Client: The target is the bacterial quinol monooxygenase YgiN, with this sequence: MGRVVIACYAPRAGREEELHHLAREHVPRLRAEGLVTGREPIISVATDGTVVEVFEWVSEAAIAAAHESAAVRAMWDEFERVSTYVPIGSLTEAARLFSEFAPLPSVSATPPPGHE

The starting binder is a nanobody: QVQLVESGGGSVQAGGSLRLSCAASGNISSNFVIGWFRQAPGKEREGVAALVLSTGDTYYADSVKGRFTVSLDNAKNTVYLQMNSLKPEDTALYYCAAAHAGGGLGYLDPRYYSYWGQGTQVTVSA

Computed backbone of the complex, before any changes:
């Protein structure tokens, strides 16, 4: 049975763009290890800059396997350098009847014109 | 590498108290969870309590809620398990364990923990 989680990453000062990059790579890197379903994550940003990601593990056993994967542990180390985990309940948005967040900005929304 | 060393086990009569200590060293960070587990003879290892280092959030098994308290001394990198109102059913080998919080759930599930101490015995006499 799949497990849907909400993960919240508060960026360390000055590391917001690094965190955004890691967040976009998170599910693809887990998928390469066979640990998540084919469901695309929803990645958003709270008003205080916290990144909010909703994604789906294949199973509880997949979560356990993630803790033994060198690739996943290395990825978690990358997140550690740029962010800390916070609970969704700490966000102002979570206290409202509907929690609203901005989408994570797309890297392709305004591609650099000079190279392409 | 994370190293964990438990201490504080011993024998006590029912109704008594003990405080277990888990000294953590190595590459441990605020994005780790520290858990206490126990295993009685002939039983499966079970989660007792957990502390999320980044938030201070705590989780307890129903069987110990209200009697046990987990806490952190940041200056000593030490997590404590205060065990009050002990019962003979609490007799077990107690383990400290550590996991990266990256999985997002299952903090009382031993399958999510990668680093384990050697254990400290708690014996509660009737």
């Amino acid at each position: 049975m799949g497990r849907v989680v909400i993960a919240c990453y508060a960026p360390r000062a000055g590391r917001e763009e690094e965190l955004h990059h890691l967040a976009r790579e998170h599910v693809p890197r887990l998928r390469a290890e066979g640990l998540v379903t084919g469901r695309e994550p929803i990645i958003s940003v709270a008003t205080d800059g916290t990144v909010v990601e909703v994604f789906e593990w294949v199973s509880e056993a997949a979560i356990a396997a993630a803790h033994e994967s060198a690739a996943v542990r290395a990825m978690w180390d990358e997140f550690e350098r740029v962010s800390t985990y916070v609970p969704i309940g700490s966000l102002t948005e979570a206290a409202r009847l509907f929690s609203e967040f901005a989408p994570l900005p797309s890297v392709s929304a305004t591609p650099p014109p000079g190279h392409e | 590498q994370v190293q964990l060393v438990e201490s504080g086990g011993g024998s006590v009569q029912a109704g008594g108290s003990l405080r277990l200590s888990c000294a953590a060293s190595g590459n441990i960070s605020s994005n780790f969870v520290i858990g206490w587990f126990r295993q009685a003879p002939g039983k499966e290892r079970e989660g007792v309590a957990a502390l999320v280092l980044s938030t201070g959030d705590t989780y307890y098994a129903d069987s110990v809620k209200g009697r046990f308290t987990v806490s952190l001394d940041n200056a000593k990198n030490t997590v404590y398990l205060q065990m009050n109102s002990l019962k003979p059913e609490d007799t077990a080998l107690y383990y400290c364990a550590a996991a990266h919080a990256g999985g997002g759930l299952g903090y009382l599930d031993p399958r999510y923990y990668s680093y384990w101490g050697q254990g400290t015995q708690v014996t509660v006499s009737a």

How does it sit?

Consultant: Every structure and outcome here is a computed view of the interface, and none is a laboratory measurement. Numbering runs sequentially along each chain, without an antibody scheme.

In the binder's CDR1, Ser29 and Asn31 hydrogen-bond to target Glu80, and Asn31 also lies along the strand carrying target Thr84 and Tyr85. In CDR2, Thr55 rests against target Pro87. CDR3 covers the rest: His100 and Ala101 meet target Tyr85, Gly103 and Leu105 reach other strand residues, and Arg111 and Tyr112 lie on the helix bearing target Ile63, Ala64 and His67. This design is our first baseline.

Client: Binder Ser30 grazes target Thr84, and binder Tyr113 has no steady contact. What do serine 30 to alanine and tyrosine 113 to aspartate do together?

Consultant: They greatly weaken predicted binding, leaving no reliable pose. The old contacts don't explain this, and neither mutation can be blamed alone.

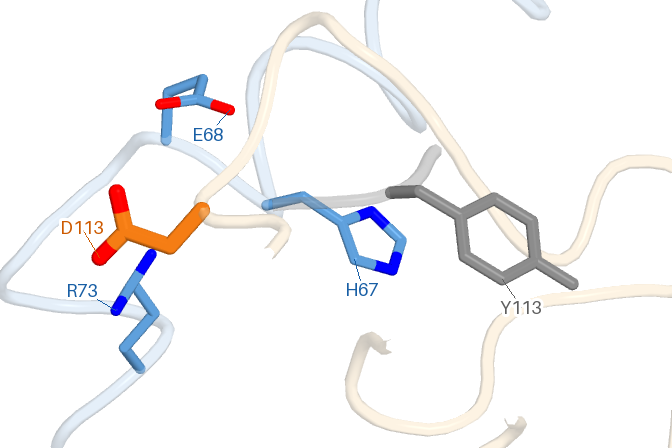
Tyrosine 113 to aspartate, overlaid on the earlier pose near target His67, Glu68 and Arg73, with the old side chain gray, the new one orange and target residues blue. Each close-up shows one of several predicted models, with close polar atoms joined by dashes; a bond that most other predictions lack is treated as absent in the text.

Client: Binder His100 lies against target Trp76 and Tyr85, and binder Ala101 against that same tyrosine. What is the net effect of histidine 100 to valine with alanine 101 to methionine?

Consultant: A large predicted loss, with no trustworthy placement of the binder. Removing a ring from among aromatic neighbors could be costly, as could crowding a longer side chain in beside it.

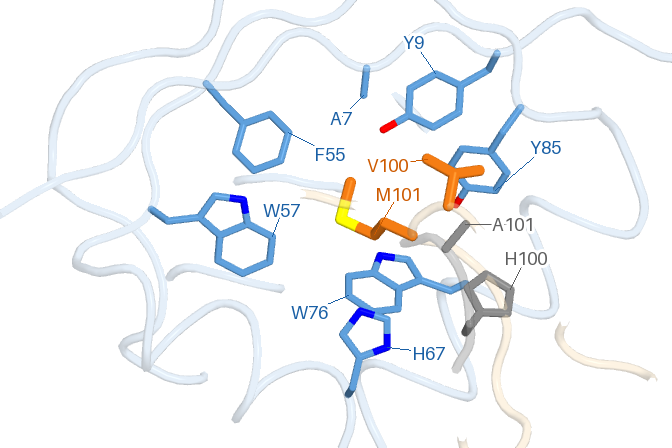
Histidine 100 to valine and alanine 101 to methionine, with target residues including Trp57, His67, Trp76 and Tyr85.

Client: What should I expect from histidine 100 to tyrosine alone, at that same spot by target Trp76 and Tyr85?

Consultant: Binding is likely improved, and this becomes the baseline. Tyr100 keeps both aromatic neighbors, adds contact with target Asp77 and Glu80, and hydrogen-bonds to Asp77, although binder Asn31 no longer nestles against Glu80. The larger ring probably preserves the packing while carrying a hydroxyl out to the carboxylate.

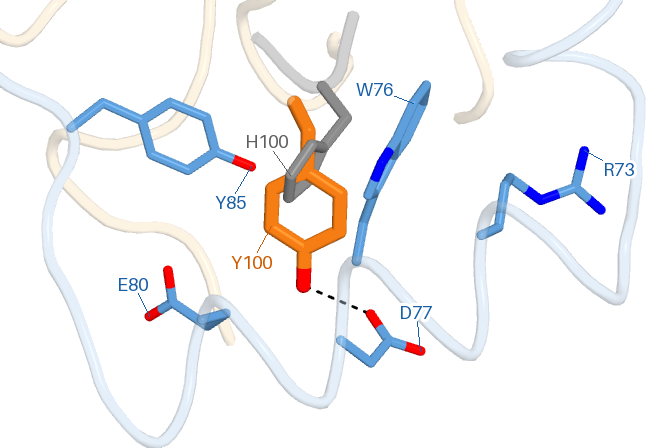
Histidine 100 to tyrosine, with target Arg73, Trp76, Asp77, Glu80 and Tyr85.

Client: Asp109, in the binder's CDR3, has no steady partner on the target. What does aspartate 109 to asparagine do?

Consultant: It weakens predicted binding. Asn109 just brushes target Ala64. The backbones of binder Gly102 and Gly103 gain hydrogen bonds to target His67 and Trp57 respectively, and binder Arg111 forms a salt bridge with target Glu68. Those gains don't account for a loss; perhaps the aspartate's charge helps organize the loop.

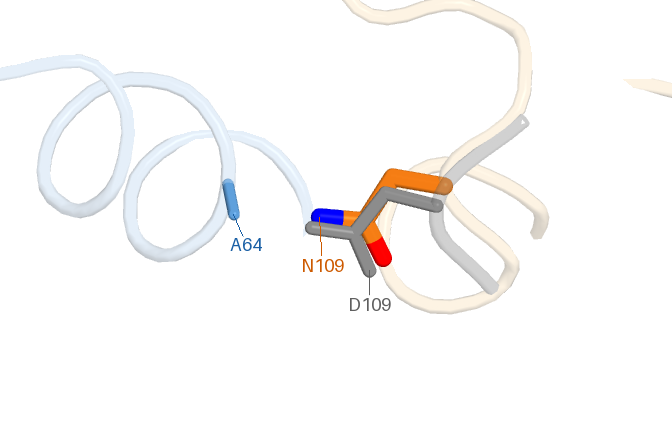
Aspartate 109 to asparagine, with target Ala64.

Client: Binder Arg111 leans on target Ala64. What is the net effect of arginine 111 to asparagine?

Consultant: A large loss in modelled binding, and the pose becomes uncertain. Asparagine may be too short to cover the alanine, and it gives up a positive charge beside a helix carrying target Glu60 and Glu68.

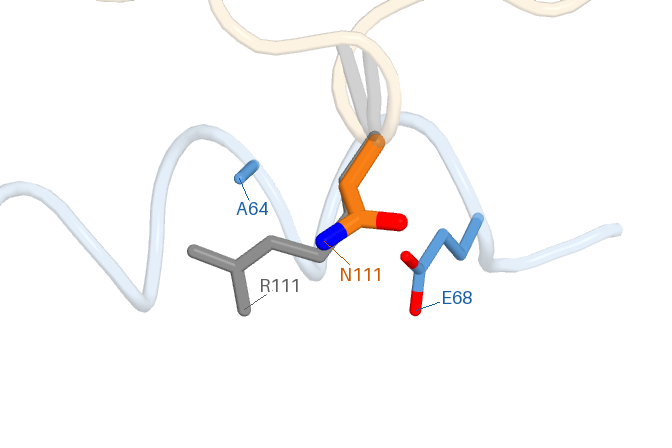
Arginine 111 to asparagine, overlaid on the earlier pose with target Ala64 and Glu68.

Client: Binder Asn31 hydrogen-bonds to target Glu80 and the backbone of Ser83 and Tyr85, while lying against Thr84 and Tyr85. What is expected from asparagine 31 to glutamine?

Consultant: Binding is likely much impaired, with no dependable pose. The amide survives but sits one carbon farther out. Backbone partners have little freedom to adjust, so exact reach probably matters.

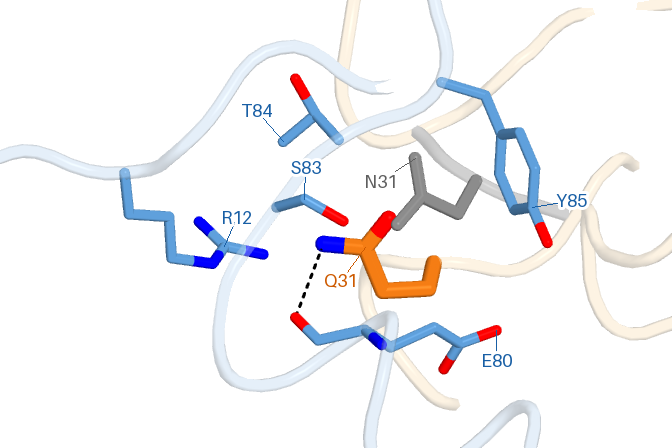
Asparagine 31 to glutamine, with target Arg12, Glu80, Ser83, Thr84 and Tyr85.

Client: In the binder's CDR2, Ser54 only skims target Tyr85. What does serine 54 to valine do?

Consultant: It sharply weakens predicted binding, and no convincing complex emerges. So light a contact explains little, though a branched, nonpolar side chain may fit poorly beside the strand's polar backbone.

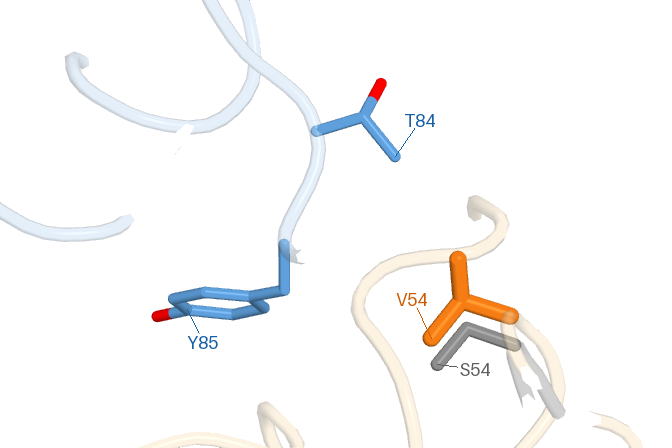
Serine 54 to valine, with target Thr84 and Tyr85.

Client: Binder Asn31 still has its bonds to target Glu80 and the strand, and binder Ala101 now lightly touches target Tyr85. What is the net effect of asparagine 31 to isoleucine with alanine 101 to valine?

Consultant: A large predicted loss, without a settled pose. Isoleucine cannot make the amide's hydrogen bonds, which could be reason enough, but the valine's share is unknown.

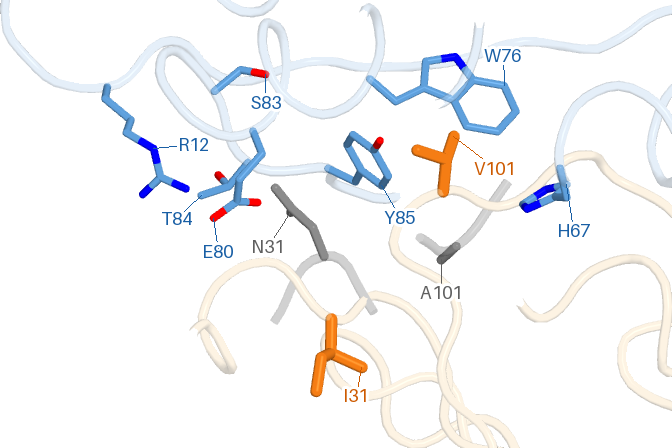
Asparagine 31 to isoleucine and alanine 101 to valine, overlaid on the earlier pose with target residues including Trp76, Glu80, Ser83, Thr84 and Tyr85.

Client: In this baseline, binder Leu105 rests on target Arg3, and binder Gly106 has no lasting contact. What should I expect from leucine 105 to isoleucine with glycine 106 to tyrosine?

Consultant: Binding is likely impaired. Tyr106 hydrogen-bonds to target Arg3 and Glu60 and lies against the glutamate, but Ile105 merely grazes target Ile63. Binder Asn31 regains its packing with target Glu80, while binder Tyr100 loses its packing with target Asp77. The new bonds may come at the price of a shifted loop, and either mutation could be responsible.

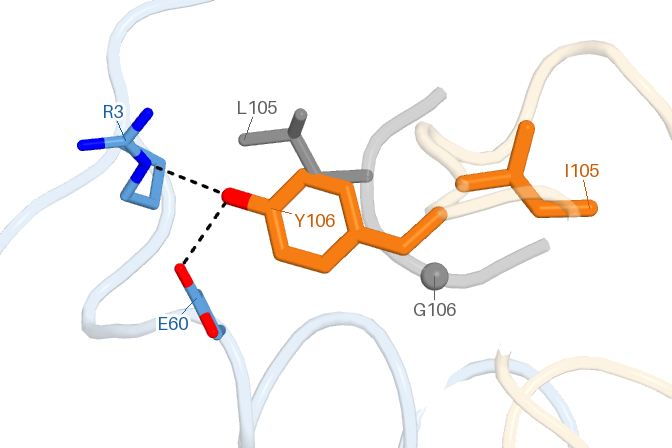
Leucine 105 to isoleucine and glycine 106 to tyrosine, with target Arg3 and Glu60.

Client: Binder Ser29 hydrogen-bonds to target Glu80, and binder Gly104 has no steady contact. What do serine 29 to tyrosine and glycine 104 to serine do?

Consultant: They strengthen predicted binding, and both carry forward into the new baseline. Tyr29 lies against target Glu80, while Ser104 brushes target Ile63. Binder Ser30 now hydrogen-bonds to target Arg12 and, through both side chain and backbone, to Glu80. CDR1 seems to seat more fully, though the credit belongs to the pair.

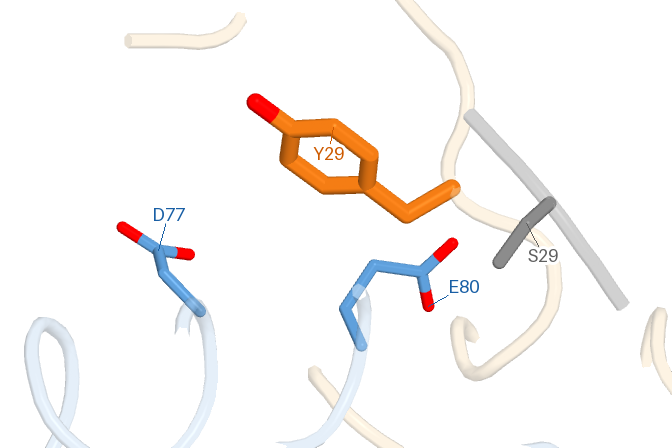
Serine 29 to tyrosine, with target Asp77 and Glu80.

Client: Binder Ser114 hydrogen-bonds to the backbone of target His67. What is the net effect of serine 114 to alanine?

Consultant: A large predicted loss, and the binder has no reliable placement. Only a hydroxyl is removed, which suggests that a polar link here helps secure the end of CDR3.

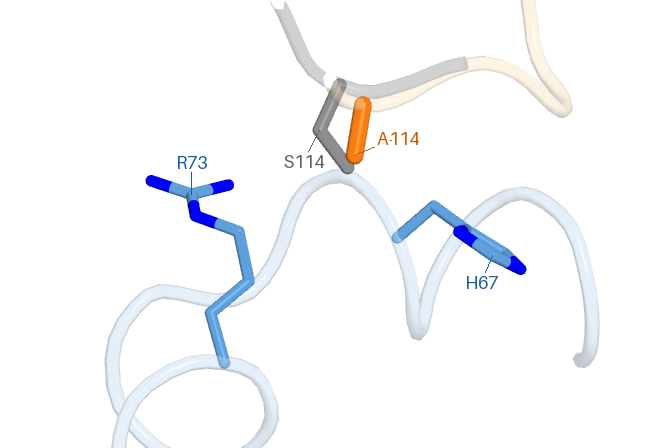
Serine 114 to alanine, with target His67 and Arg73.

Client: Binder Gly103 makes slight contact with target Trp57 and Ile63, and binder Tyr115 has no regular partner. What is expected from glycine 103 to tyrosine with tyrosine 115 to glutamine?

Consultant: Binding is likely much impaired. Tyr103 only skims target Ile63, Gln115 finds no steady partner, and binder Ser114 loses its bond to target His67. The loop may need glycine's small size and flexibility, or Tyr115 may support it from within the binder.

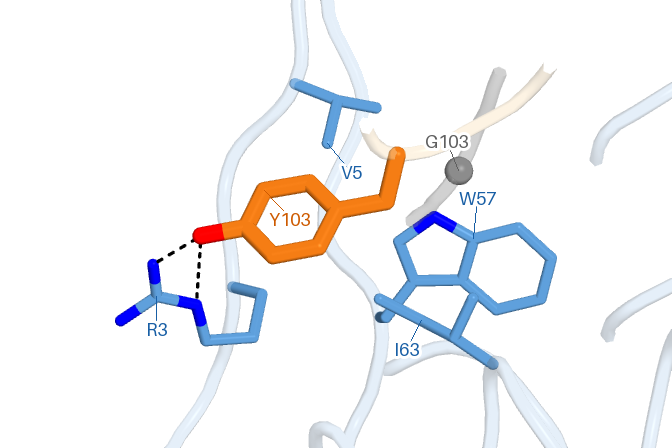
Glycine 103 to tyrosine, with target Arg3, Val5, Trp57 and Ile63.

Client: Binder Tyr29 lies against target Glu80. What does tyrosine 29 to tryptophan do?

Consultant: It weakens predicted binding. Trp29 still rests on Glu80, and binder Asn31 gains contact with that glutamate, so the contacts offer no clear explanation. Tyrosine's slimmer ring and hydroxyl may better suit this acidic patch.

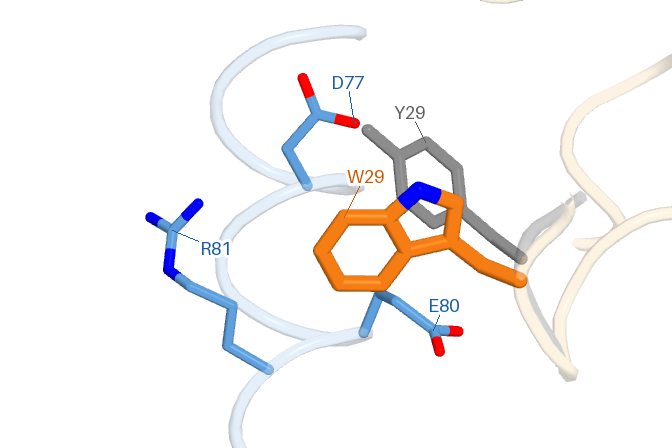
Tyrosine 29 to tryptophan, with target Asp77, Glu80 and Arg81.

Client: Binder Tyr100 sits against target Trp76 and hydrogen-bonds to Asp77. What is the net effect of tyrosine 100 to methionine?

Consultant: A large loss in modelled binding, with no credible pose. Methionine offers hydrophobic bulk but neither a flat ring nor a hydrogen-bond donor. Taken with histidine and tyrosine, that suggests the site prefers a polar aromatic.

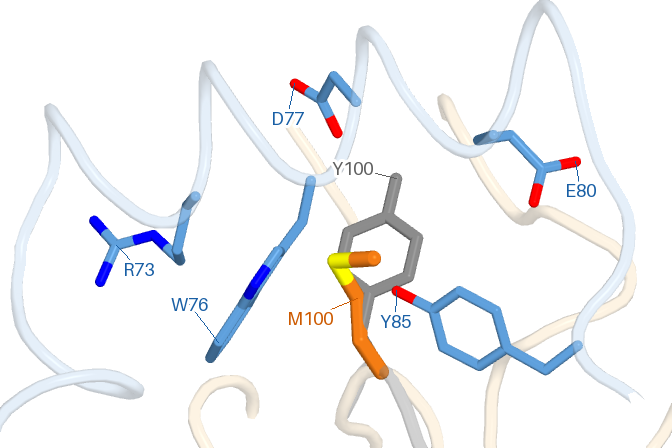
Tyrosine 100 to methionine, overlaid on the earlier pose with target Arg73, Trp76, Asp77, Glu80 and Tyr85.

Client: Binder Asn31 now bonds to target Glu80 through both backbone and side chain, and keeps its hold on target Ser83, Thr84 and Tyr85. What should I expect from asparagine 31 to threonine?

Consultant: Binding is likely much impaired, and the pose is unresolved. Threonine is polar, but short and branched. Since glutamine also fares badly, the site appears to need an amide at precisely asparagine's length.

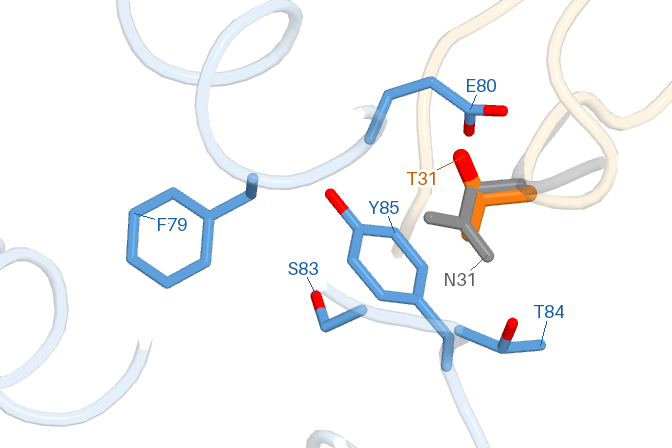
Asparagine 31 to threonine, overlaid on the earlier pose with target Phe79, Glu80, Ser83, Thr84 and Tyr85.

Client: Binder Ser114 has its hydrogen bond to the backbone of target His67. What does serine 114 to aspartate do?

Consultant: It strengthens predicted binding and becomes the baseline. Asp114 hydrogen-bonds to His67 and lies against it, and the backbone of binder Gly103 gains a bond to the same histidine. A carboxylate probably suits the histidine's ring, supplying a polar link that alanine cannot.

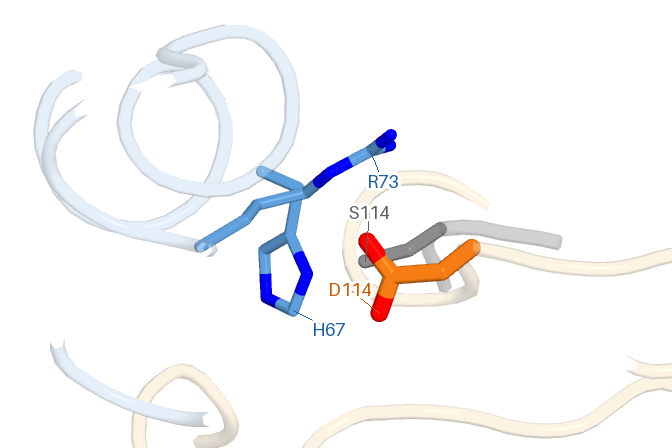
Serine 114 to aspartate, with target His67 and Arg73.

Client: Which design is best overall?

Consultant: That last one, which carries serine 29 to tyrosine, histidine 100 to tyrosine, glycine 104 to serine and serine 114 to aspartate. It is predicted to bind far better than the start, with a confidently modelled interface.

Its sequence is: QVQLVESGGGSVQAGGSLRLSCAASGNIYSNFVIGWFRQAPGKEREGVAALVLSTGDTYYADSVKGRFTVSLDNAKNTVYLQMNSLKPEDTALYYCAAAYAGGSLGYLDPRYYDYWGQGTQVTVSA

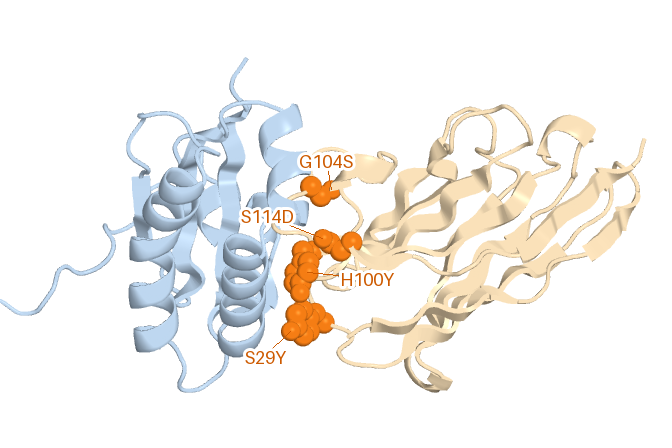
The final complex, with the target pale blue, the binder pale orange and side chains that differ from the start as orange spheres.

Client: So what does this target want from a binder?

Consultant: Along the helix carrying target Trp76, Asp77 and Glu80, the predictions favor tyrosines at binder positions 100 and 29, whose rings pack against the surface and which both hydrogen-bond to Asp77 in the final model. Binder Ser30 links target Arg12 and Glu80. At the neighboring strand they favor Asn31 and a small, polar Ser54, both bonding to the target's backbone, with binder Ala101 against target Tyr85.

Around target His67, they favor a short hydrogen-bonding side chain at binder position 114, aspartate above serine, alongside binder Tyr112 and the backbone of Gly103. Binder Arg111 covers target Ala64 and forms a final salt bridge with Glu60, while binder Leu105 meets target Arg3 and Ile63.

They argue against replacing Asn31, losing the ring at 100, using tryptophan at 29 or valine at 54, shortening Arg111, neutralizing Asp109 or making 114 nonpolar. Bulk in place of CDR3's glycines also looks risky, though that evidence comes only from paired mutations.